The starting design was a 74-residue helical minibinder with no settled place on its target, a CHAD domain-containing protein from the Terrabacteria group. Nothing was measured in the lab: the structures and the effect of each substitution were all computed predictions.

Target sequence: MKADGAPNGVEAMLASVRSKVPDLWDRAALALAAGQEHVASLALRRRRVLLHELENLTQLIASKTPHSRVRARIKAADRLLDASLSEASRTGLPPPREAVVLDLDPAVQSDLRRLRAEIRNETPSSSVSEREEGGR

Starting binder: MIAELIKLLYNFPEPEQRKYVRELAKIVKKYLKGMSESEFDRQAEELKKKASPSSRAAVNAMVEVLKDFLKAEQ

Structure prediction before any mutation:
Amino acid sequence: MKADGAPNGVEAMLASVRSKVPDLWDRAALALAAGQEHVASLALRRRRVLLHELENLTQLIASKTPHSRVRARIKAADRLLDASLSEASRTGLPPPREAVVLDLDPAVQSDLRRLRAEIRNETPSSSVSEREEGGR
Amino acid sequence: MIAELIKLLYNFPEPEQRKYVRELAKIVKKYLKGMSESEFDRQAEELKKKASPSSRAAVNAMVEVLKDFLKAEQ
């Protein structure tokens, strides 16, 4: 019987953070639908970084890392996630053009292509025309 | 360990913001050697002020994560 070594609270904390990560996908989708590709790319990159950290945390738990250290890293991931979501909501706008950086991460580029395809399939013929806002 | 957290922070922001993570790592190293919490806060605030307006929110989030982690380690 393994009473004192059980990672009961840590796994629940990890699952809670993991369950919030899809919010970054949803934010990227909203940004892309609004024509804000750089905002979508940033959200997708942050999502990938957090997914990788969640994998690292699983390995730390398996390697019997002290529970206090694991909890601190999970809290750090949760805070980064919350800051990412609050940042977009609070400011509402991406940084000025000079702050925009092309994201070269292949995984993020693949995610962005998938998201574009999803948006096209969701609203193929009834989407708002760019002619109403652009270049007239 | 704090080194692992620094690695997380290094990969999280925009690539051009990674220089701020390197500066924060130097401040954390001094803190682990005995720098006071108030001096840590002062140096972190100086770094935030040096950051471009577009990077300030990212630097602030990094500082808050490090402070929370350092408190948990103690």
């Amino acid at each position: 019987m393994k009473a004192d070594g059980a990672p009961n609270g840590v796994e629940a904390m990890l699952a809670s953070v993991r369950s919030k990560v899809p919010d970054l996908w949803d934010r990227a989708a909203l940004a892309l639908a609004a024509g804000q590709e750089h905002v979508a790319s940033l959200a997708l990159r942050r999502r990938r970084v957090l997914l990788h950290e969640l994998e690292n945390l699983t390995q730390l738990i398996a390697s019997k890392t002290p529970h206090s250290r694991v909890r601190a890293r999970i809290k750090a991931a949760d805070r980064l996630l919350d800051a990412s979501l609050s940042e977009a909501s609070r400011t509402g706008l991406p940084p000025p053009r000079e702050a925009v950086v092309l994201d070269l991460d292949p995984a993020v580029q693949s995610d962005l292509r998938r998201l574009r395809a999803e948006i096209r399939n969701e609203t193929p013929s009834s989407s708002v025309s760019e002619r109403e806002e652009g270049g007239r | 360990m704090i080194a692992e957290l620094i690695k997380l922070l290094y990969n999280f922001p925009e690539p051009e913001q990674r220089k701020y993570v390197r500066e924060l790592a130097k401040i954390v190293k001094k803190y682990l050697k005995g720098m006071s919490e108030s001096e840590f806060d002062r140096q972190a605030e100086e770094l935030k002020k040096k950051a471009s307006p577009s990077s300030r929110a990212a630097v602030n989030a990094m500082v808050e994560v490090l402070k929370d982690f350092l408190k948990a380690e103690q």

Each round was built on and compared with the reference, meaning the best design up to that point.

## Round 1: F12H

With F12H, in the binder's first helix, predicted binding was weaker, and the starting design remained the reference. Neither version could be placed reliably on the target, so contacts offered no explanation.

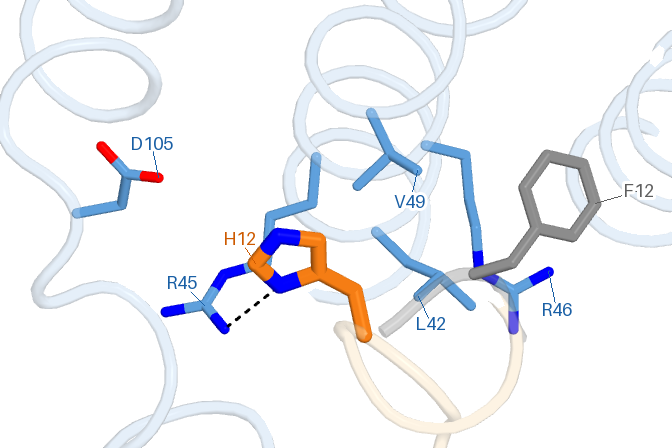
F12H near target Arg45, Arg46 and Val49, with the old binder laid onto the new pose (old side chain gray, new one orange, target residues blue). Throughout, dashed lines are the polar contacts of just the one model drawn; a bond that most other predictions lack is treated as absent in the text.

## Round 2: P13A and E16D

P13A and E16D together made a far better predicted binder, which became the reference. The binder now had a defined position: the backbone of its loop residue Ala13 hydrogen-bonded to target Arg45, while Asp16, in helix 2, grazed target Glu98. Replacing proline may have let the loop adopt a more suitable shape, but neither substitution was tested alone.

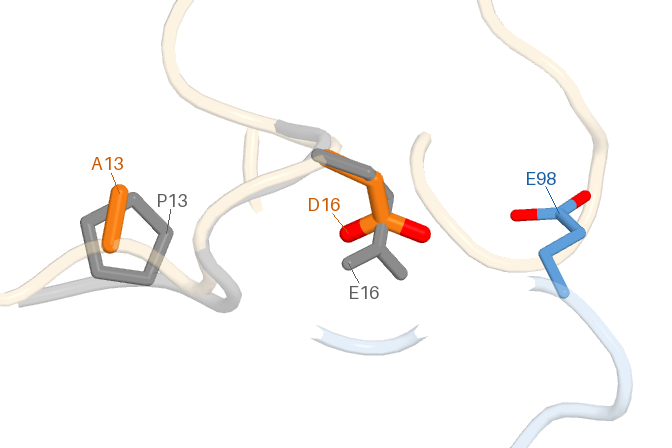
P13A and E16D with target Glu98, the old binder laid onto the new pose.

## Round 3: L8G and N11S

Predicted affinity decreased sharply with L8G and N11S, and both were dropped. In helix 1, Leu8 had rested against target Glu53 and Leu80, while Asn11 had met target Val49 and made a backbone hydrogen bond to target Arg45. The variant had no dependable placement. Glycine removes a nonpolar side chain and tends to loosen helices, a plausible cause, though Ser11 may have contributed.

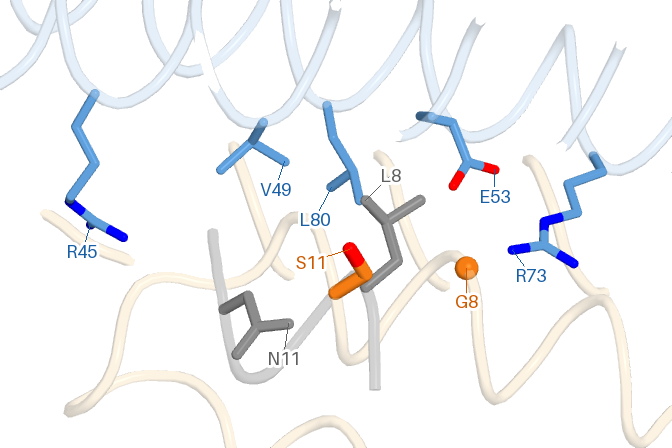
L8G and N11S with target Arg45, Val49, Glu53 and Leu80.

## Round 4: L47V and V65S

The variant carrying L47V and V65S was predicted to bind more tightly and became the reference. Binder position 47, in helix 3, had no consistent target contact in either form. In helix 4, Val65 had lain against target Ala76 and Arg79, whereas the smaller Ser65 met only Ala76. These contacts did not explain the gain or show which substitution supplied it.

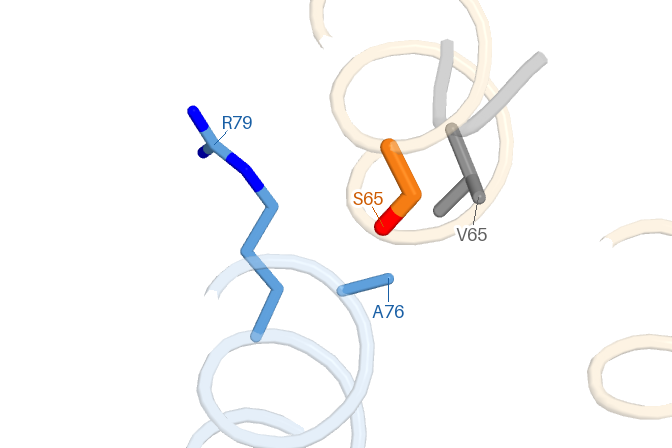
V65S beside target Ala76 and Arg79.

## Round 5: L8I and E73M

L8I with E73M gave a far poorer predicted binder and was set aside. Ile8 kept target Glu53 but traded Leu80 for Arg73, and Met73 only brushed target Arg69, where Glu73 had formed a salt bridge. Binder Phe12 also lost target Arg46, Leu50 and Ser84 while gaining Leu81. Isoleucine branches next to the backbone and may have unsettled helix 1, although its effect was not isolated.

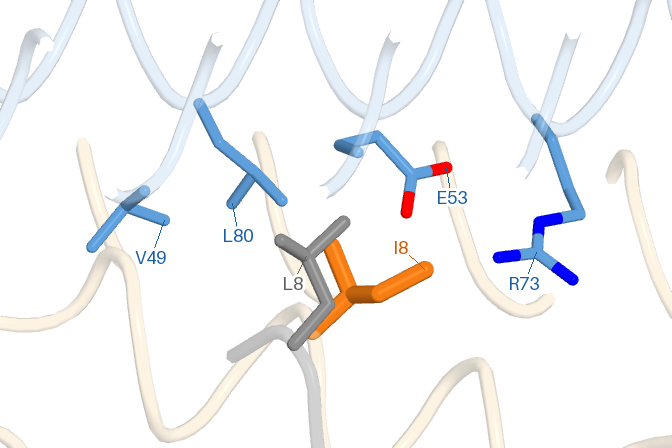
L8I among target Val49, Glu53, Arg73 and Leu80.

## Round 6: M1V

M1V left predicted affinity about the same and was not kept. The binder's Met1 had reached target Arg69 and Arg73, while the shorter valine reached only Arg69. That terminal contact with Arg73 therefore seemed to matter little.

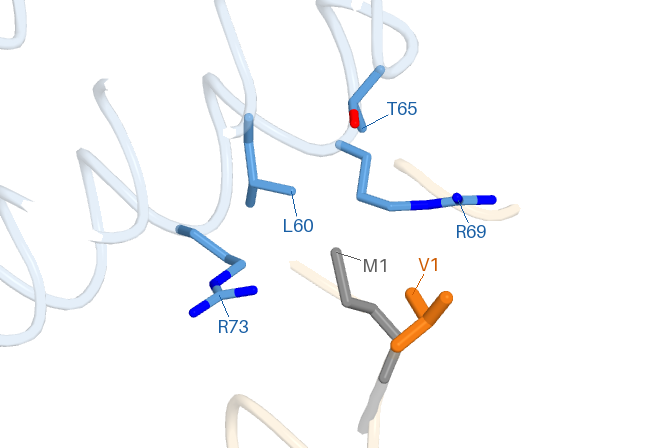
M1V near target Arg69 and Arg73.

## Round 7: L8R and Q17W

With L8R and Q17W, the design was expected to be a weaker binder, so the reference stood. Arg8 gave up leucine's contacts with target Glu53 and Leu80 and lay against target Arg73, bringing positive charges together. Trp17 leaned on target Ala83 and Ser84, whereas Gln17 had skimmed target Arg46. The binder shifted, and its Asn11 lost target Arg45 and Val49. Charge repulsion, tryptophan's bulk or both could have been responsible.

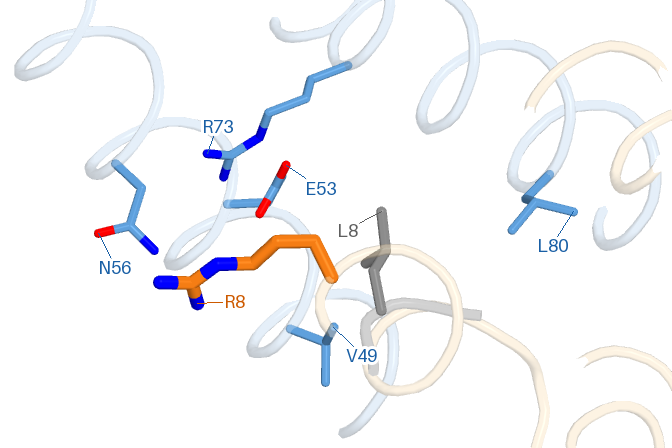
L8R with target Glu53, Arg73 and Leu80.

## Round 8: S65D

S65D decreased predicted affinity and was discarded. Ser65 had sat against target Ala76, while Asp65 formed a salt bridge with target Arg79. Meanwhile, binder Glu64 lost contact with that arginine, and binder Glu73 lost its bridge to target Arg69. The binder's Glu64 and Asp68 had already engaged Arg79, so another acid may have crowded negative charge into an occupied site.

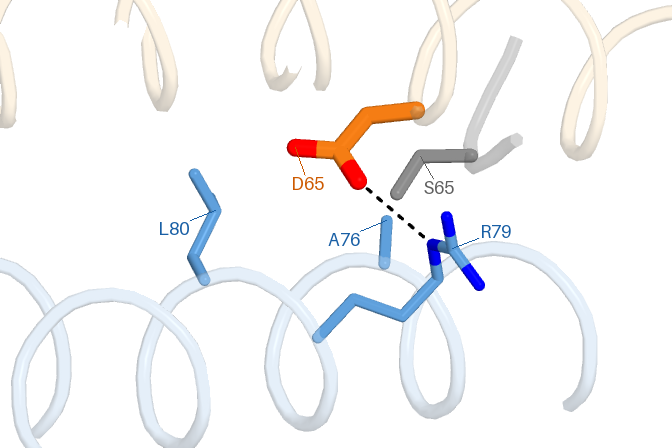
S65D beside target Ala76, Arg79 and Leu80.

## Round 9: S54Y and A58N

Predicted binding was essentially unchanged by S54Y and A58N, and neither was adopted. Both original helix 4 residues had made only glancing contacts around target Glu87. Tyr54 now lay against target Leu93 and Pro95, and Asn58 hydrogen-bonded to Glu87. These added contacts brought no evident net benefit.

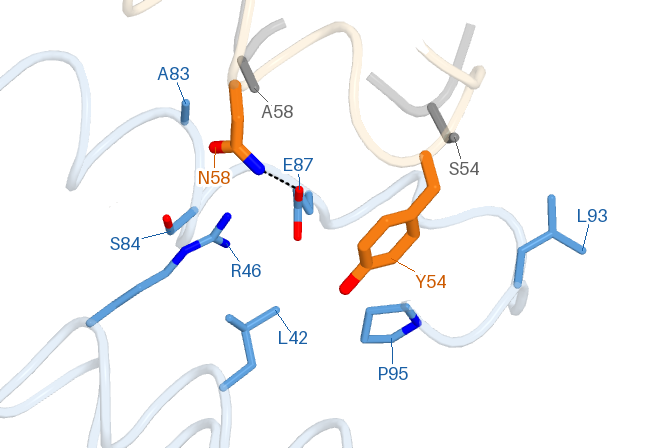
S54Y and A58N with target Glu87, Leu93 and Pro95.

## Round 10: L5Y and F12Y

The L5Y and F12Y variant was predicted to bind more weakly and went no further. Tyr5 settled against target Ala76, which Leu5 had scarcely reached. Tyr12 retained phenylalanine's contacts with target Arg46 and Leu80 and hydrogen-bonded to target Ser84 and the Leu80 backbone, but lost Val49 and Leu50. Binder Leu8 also lost target Leu80. The hydroxyl may have drawn the ring away from nonpolar partners, though Tyr5 could have shared the blame.

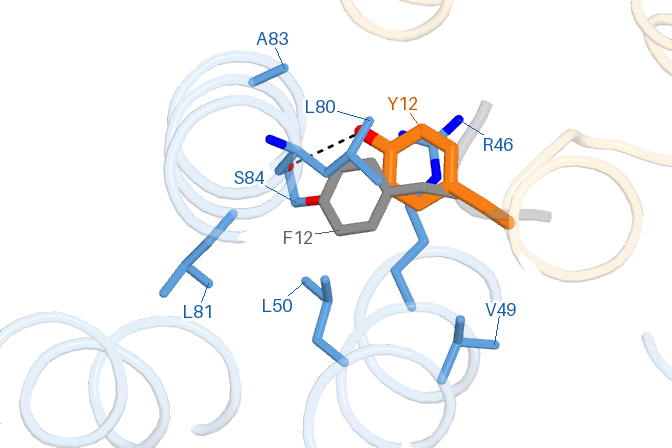
F12Y among target Arg46, Val49, Leu50, Leu80 and Ser84.

## Round 11: E64Q and F69I

E64Q and F69I produced a comparable predicted binder, leaving the reference in place. Gln64 still rested on target Arg79, and Ile69 covered target Ala72 and Arg73 as Phe69 had. Neither the charge nor the aromatic ring appeared essential. The salt bridge from binder Glu73 to target Arg69 also disappeared without obvious cost.

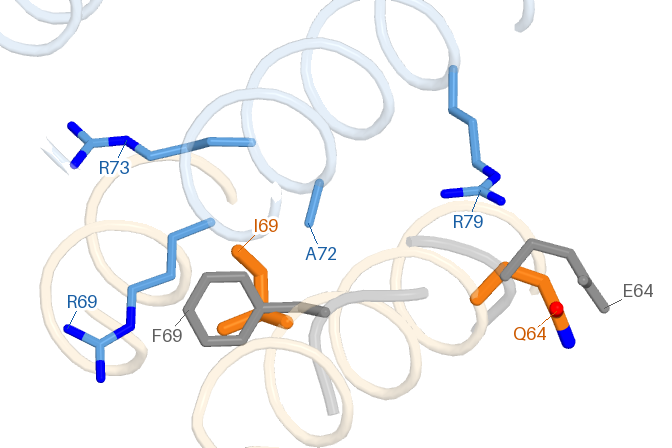
E64Q and F69I with target Arg69, Ala72, Arg73 and Arg79.

## Round 12: L8R and D68Y

Predicted binding was far weaker with L8R and D68Y, and the pair was rejected. Leu8 had contacted target Glu53 and Leu80, and Asp68 had formed a salt bridge with target Arg79. Afterwards the binder could not be positioned reliably. Disturbing helices 1 and 4 together may explain why the loss exceeded that of round 7, which also included L8R.

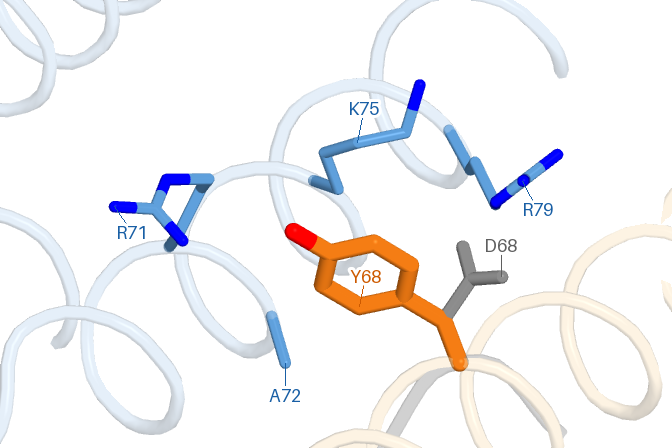
D68Y near target Lys75 and Arg79, with the variant laid onto the earlier design's pose.

## Round 13: F12H and E64K

Combining F12H with E64K yielded a poorer predicted binder, which was not retained. His12 kept target Arg46 and Leu80 and hydrogen-bonded to Ser84 but, like tyrosine, lost Val49 and Leu50. Lys64 hardly reached target Arg79, against which Glu64 had rested. A more polar ring at a nonpolar patch and a positive charge near arginine were both plausible costs.

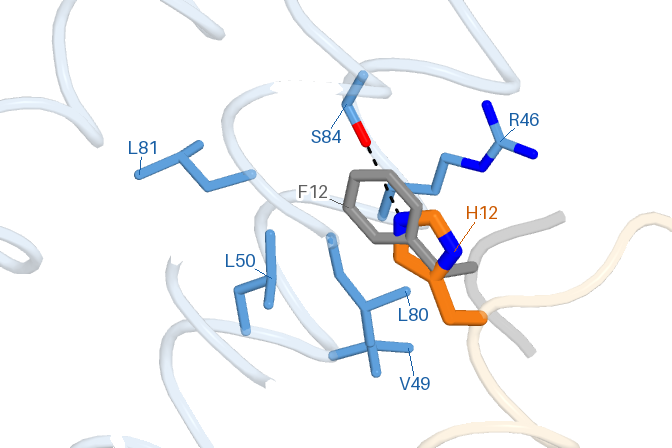
F12H among target Arg46, Val49, Leu50, Leu80 and Ser84.

## Round 14: S55G

S55G made no appreciable difference to predicted affinity, and serine stayed. Ser55 had lacked a lasting target contact, and Gly55 only grazed target Glu87. Elsewhere, gains such as a backbone hydrogen bond from binder Ala58 to Glu87 may have offset binder Phe12 losing target Val49 and Ser84.

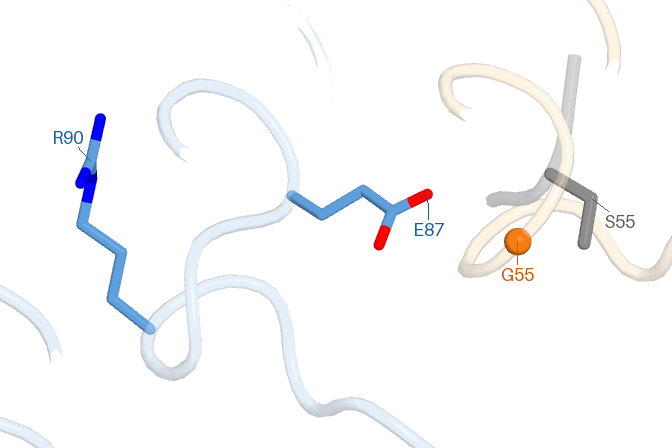
S55G near target Glu87 and Arg90.

## Round 15: A61W and E73W

The design with A61W and E73W was expected to be a weaker binder and was dropped. Ala61 had met only target Arg79, whereas Trp61 also covered Leu80 and Ala83. Trp73 lay against target Arg69 without glutamate's salt bridge, and binder Ser65 lost target Ala76. The bulky rings may have kept helix 4 from seating closely.

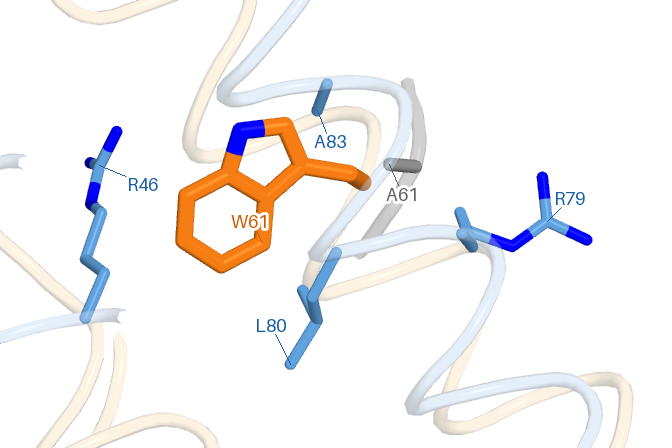
A61W with target Arg79, Leu80 and Ala83.

## Round 16: M1S and K26E

With M1S and K26E, predicted binding stayed roughly level, and the reference was unchanged. Ser1 lost methionine's contacts with target Arg69 and Arg73, again suggesting that the binder's first side chain was dispensable. Position 26, in helix 2, made no persistent target contact with either charge.

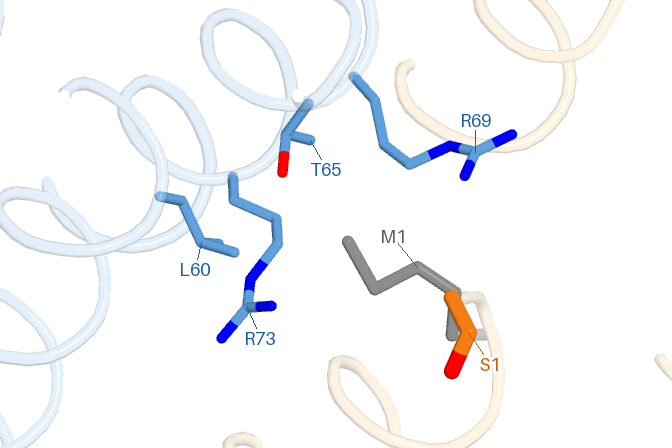
M1S near target Arg69 and Arg73.

## Round 17: A58M

Predicted affinity increased with A58M, and the substitution was kept. Ala58 had only brushed target Glu87, but Met58 lay across target Ala83 and Ser84. Binder Gln17 gained hydrogen bonds to target Arg46 and Glu87, while binder Asn11 lost its backbone bond to target Arg45. The Arg46 bond had also appeared in neutral rounds, so a likelier explanation was that methionine's flexible, nonpolar chain filled space alanine left open.

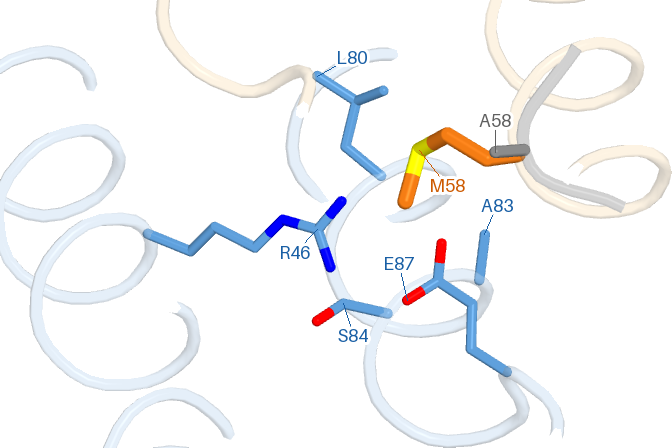
A58M with target Arg46, Ala83, Ser84 and Glu87.

## The resulting design

The round 17 variant ranked best overall. It carried P13A, E16D, L47V, A58M and V65S and was predicted to bind far more tightly than the start, with a confidently modelled interface.

Final binder: MIAELIKLLYNFAEPDQRKYVRELAKIVKKYLKGMSESEFDRQAEEVKKKASPSSRAMVNAMVESLKDFLKAEQ

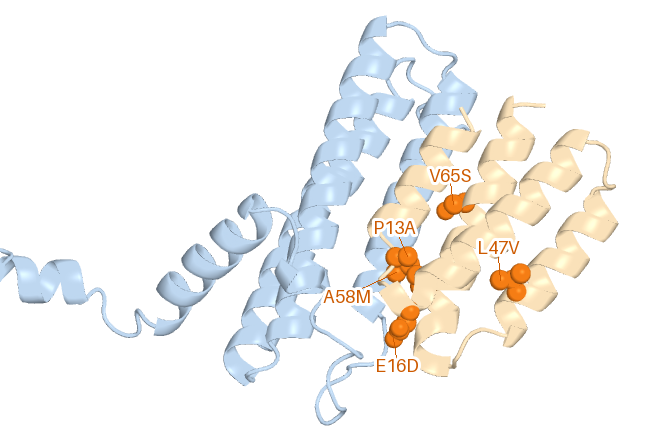
The whole final complex, with the target pale blue, the binder pale orange and side chains that differ from the start as orange spheres.

## What the predictions favored

The predictions favored a nonpolar center on binder helix 1, with Leu8 against target Glu53 and Leu80, Leu9 against Leu80, and Phe12 among target Arg46, Val49, Leu50, Leu80 and Ser84. Every variant altering binder position 8 or 12 fared worse, though nearly all carried a second substitution. Just beyond that helix, Ala13 and Asp16 were strongly favored as a pair.

On helix 4, the preferred arrangement was methionine at 58, small side chains at 61 and 65, and a hydrophobic residue at 69. Acidic binder residues met the target's surrounding positive charges: Glu4 paired with Arg73, Glu14 with Arg90, and Asp68 with Lys75 and Arg79. Binder positions 1, 26, 54 and 55 tolerated the substitutions tried.

The predictions argued against histidine at binder position 12 and aspartate at 65. Paired substitutions also cautioned against glycine, isoleucine or arginine at 8, tyrosine at 12 or 68, and tryptophan at 61 and 73. New hydrogen bonds or salt bridges were not enough by themselves to raise predicted affinity, especially when existing packing was lost.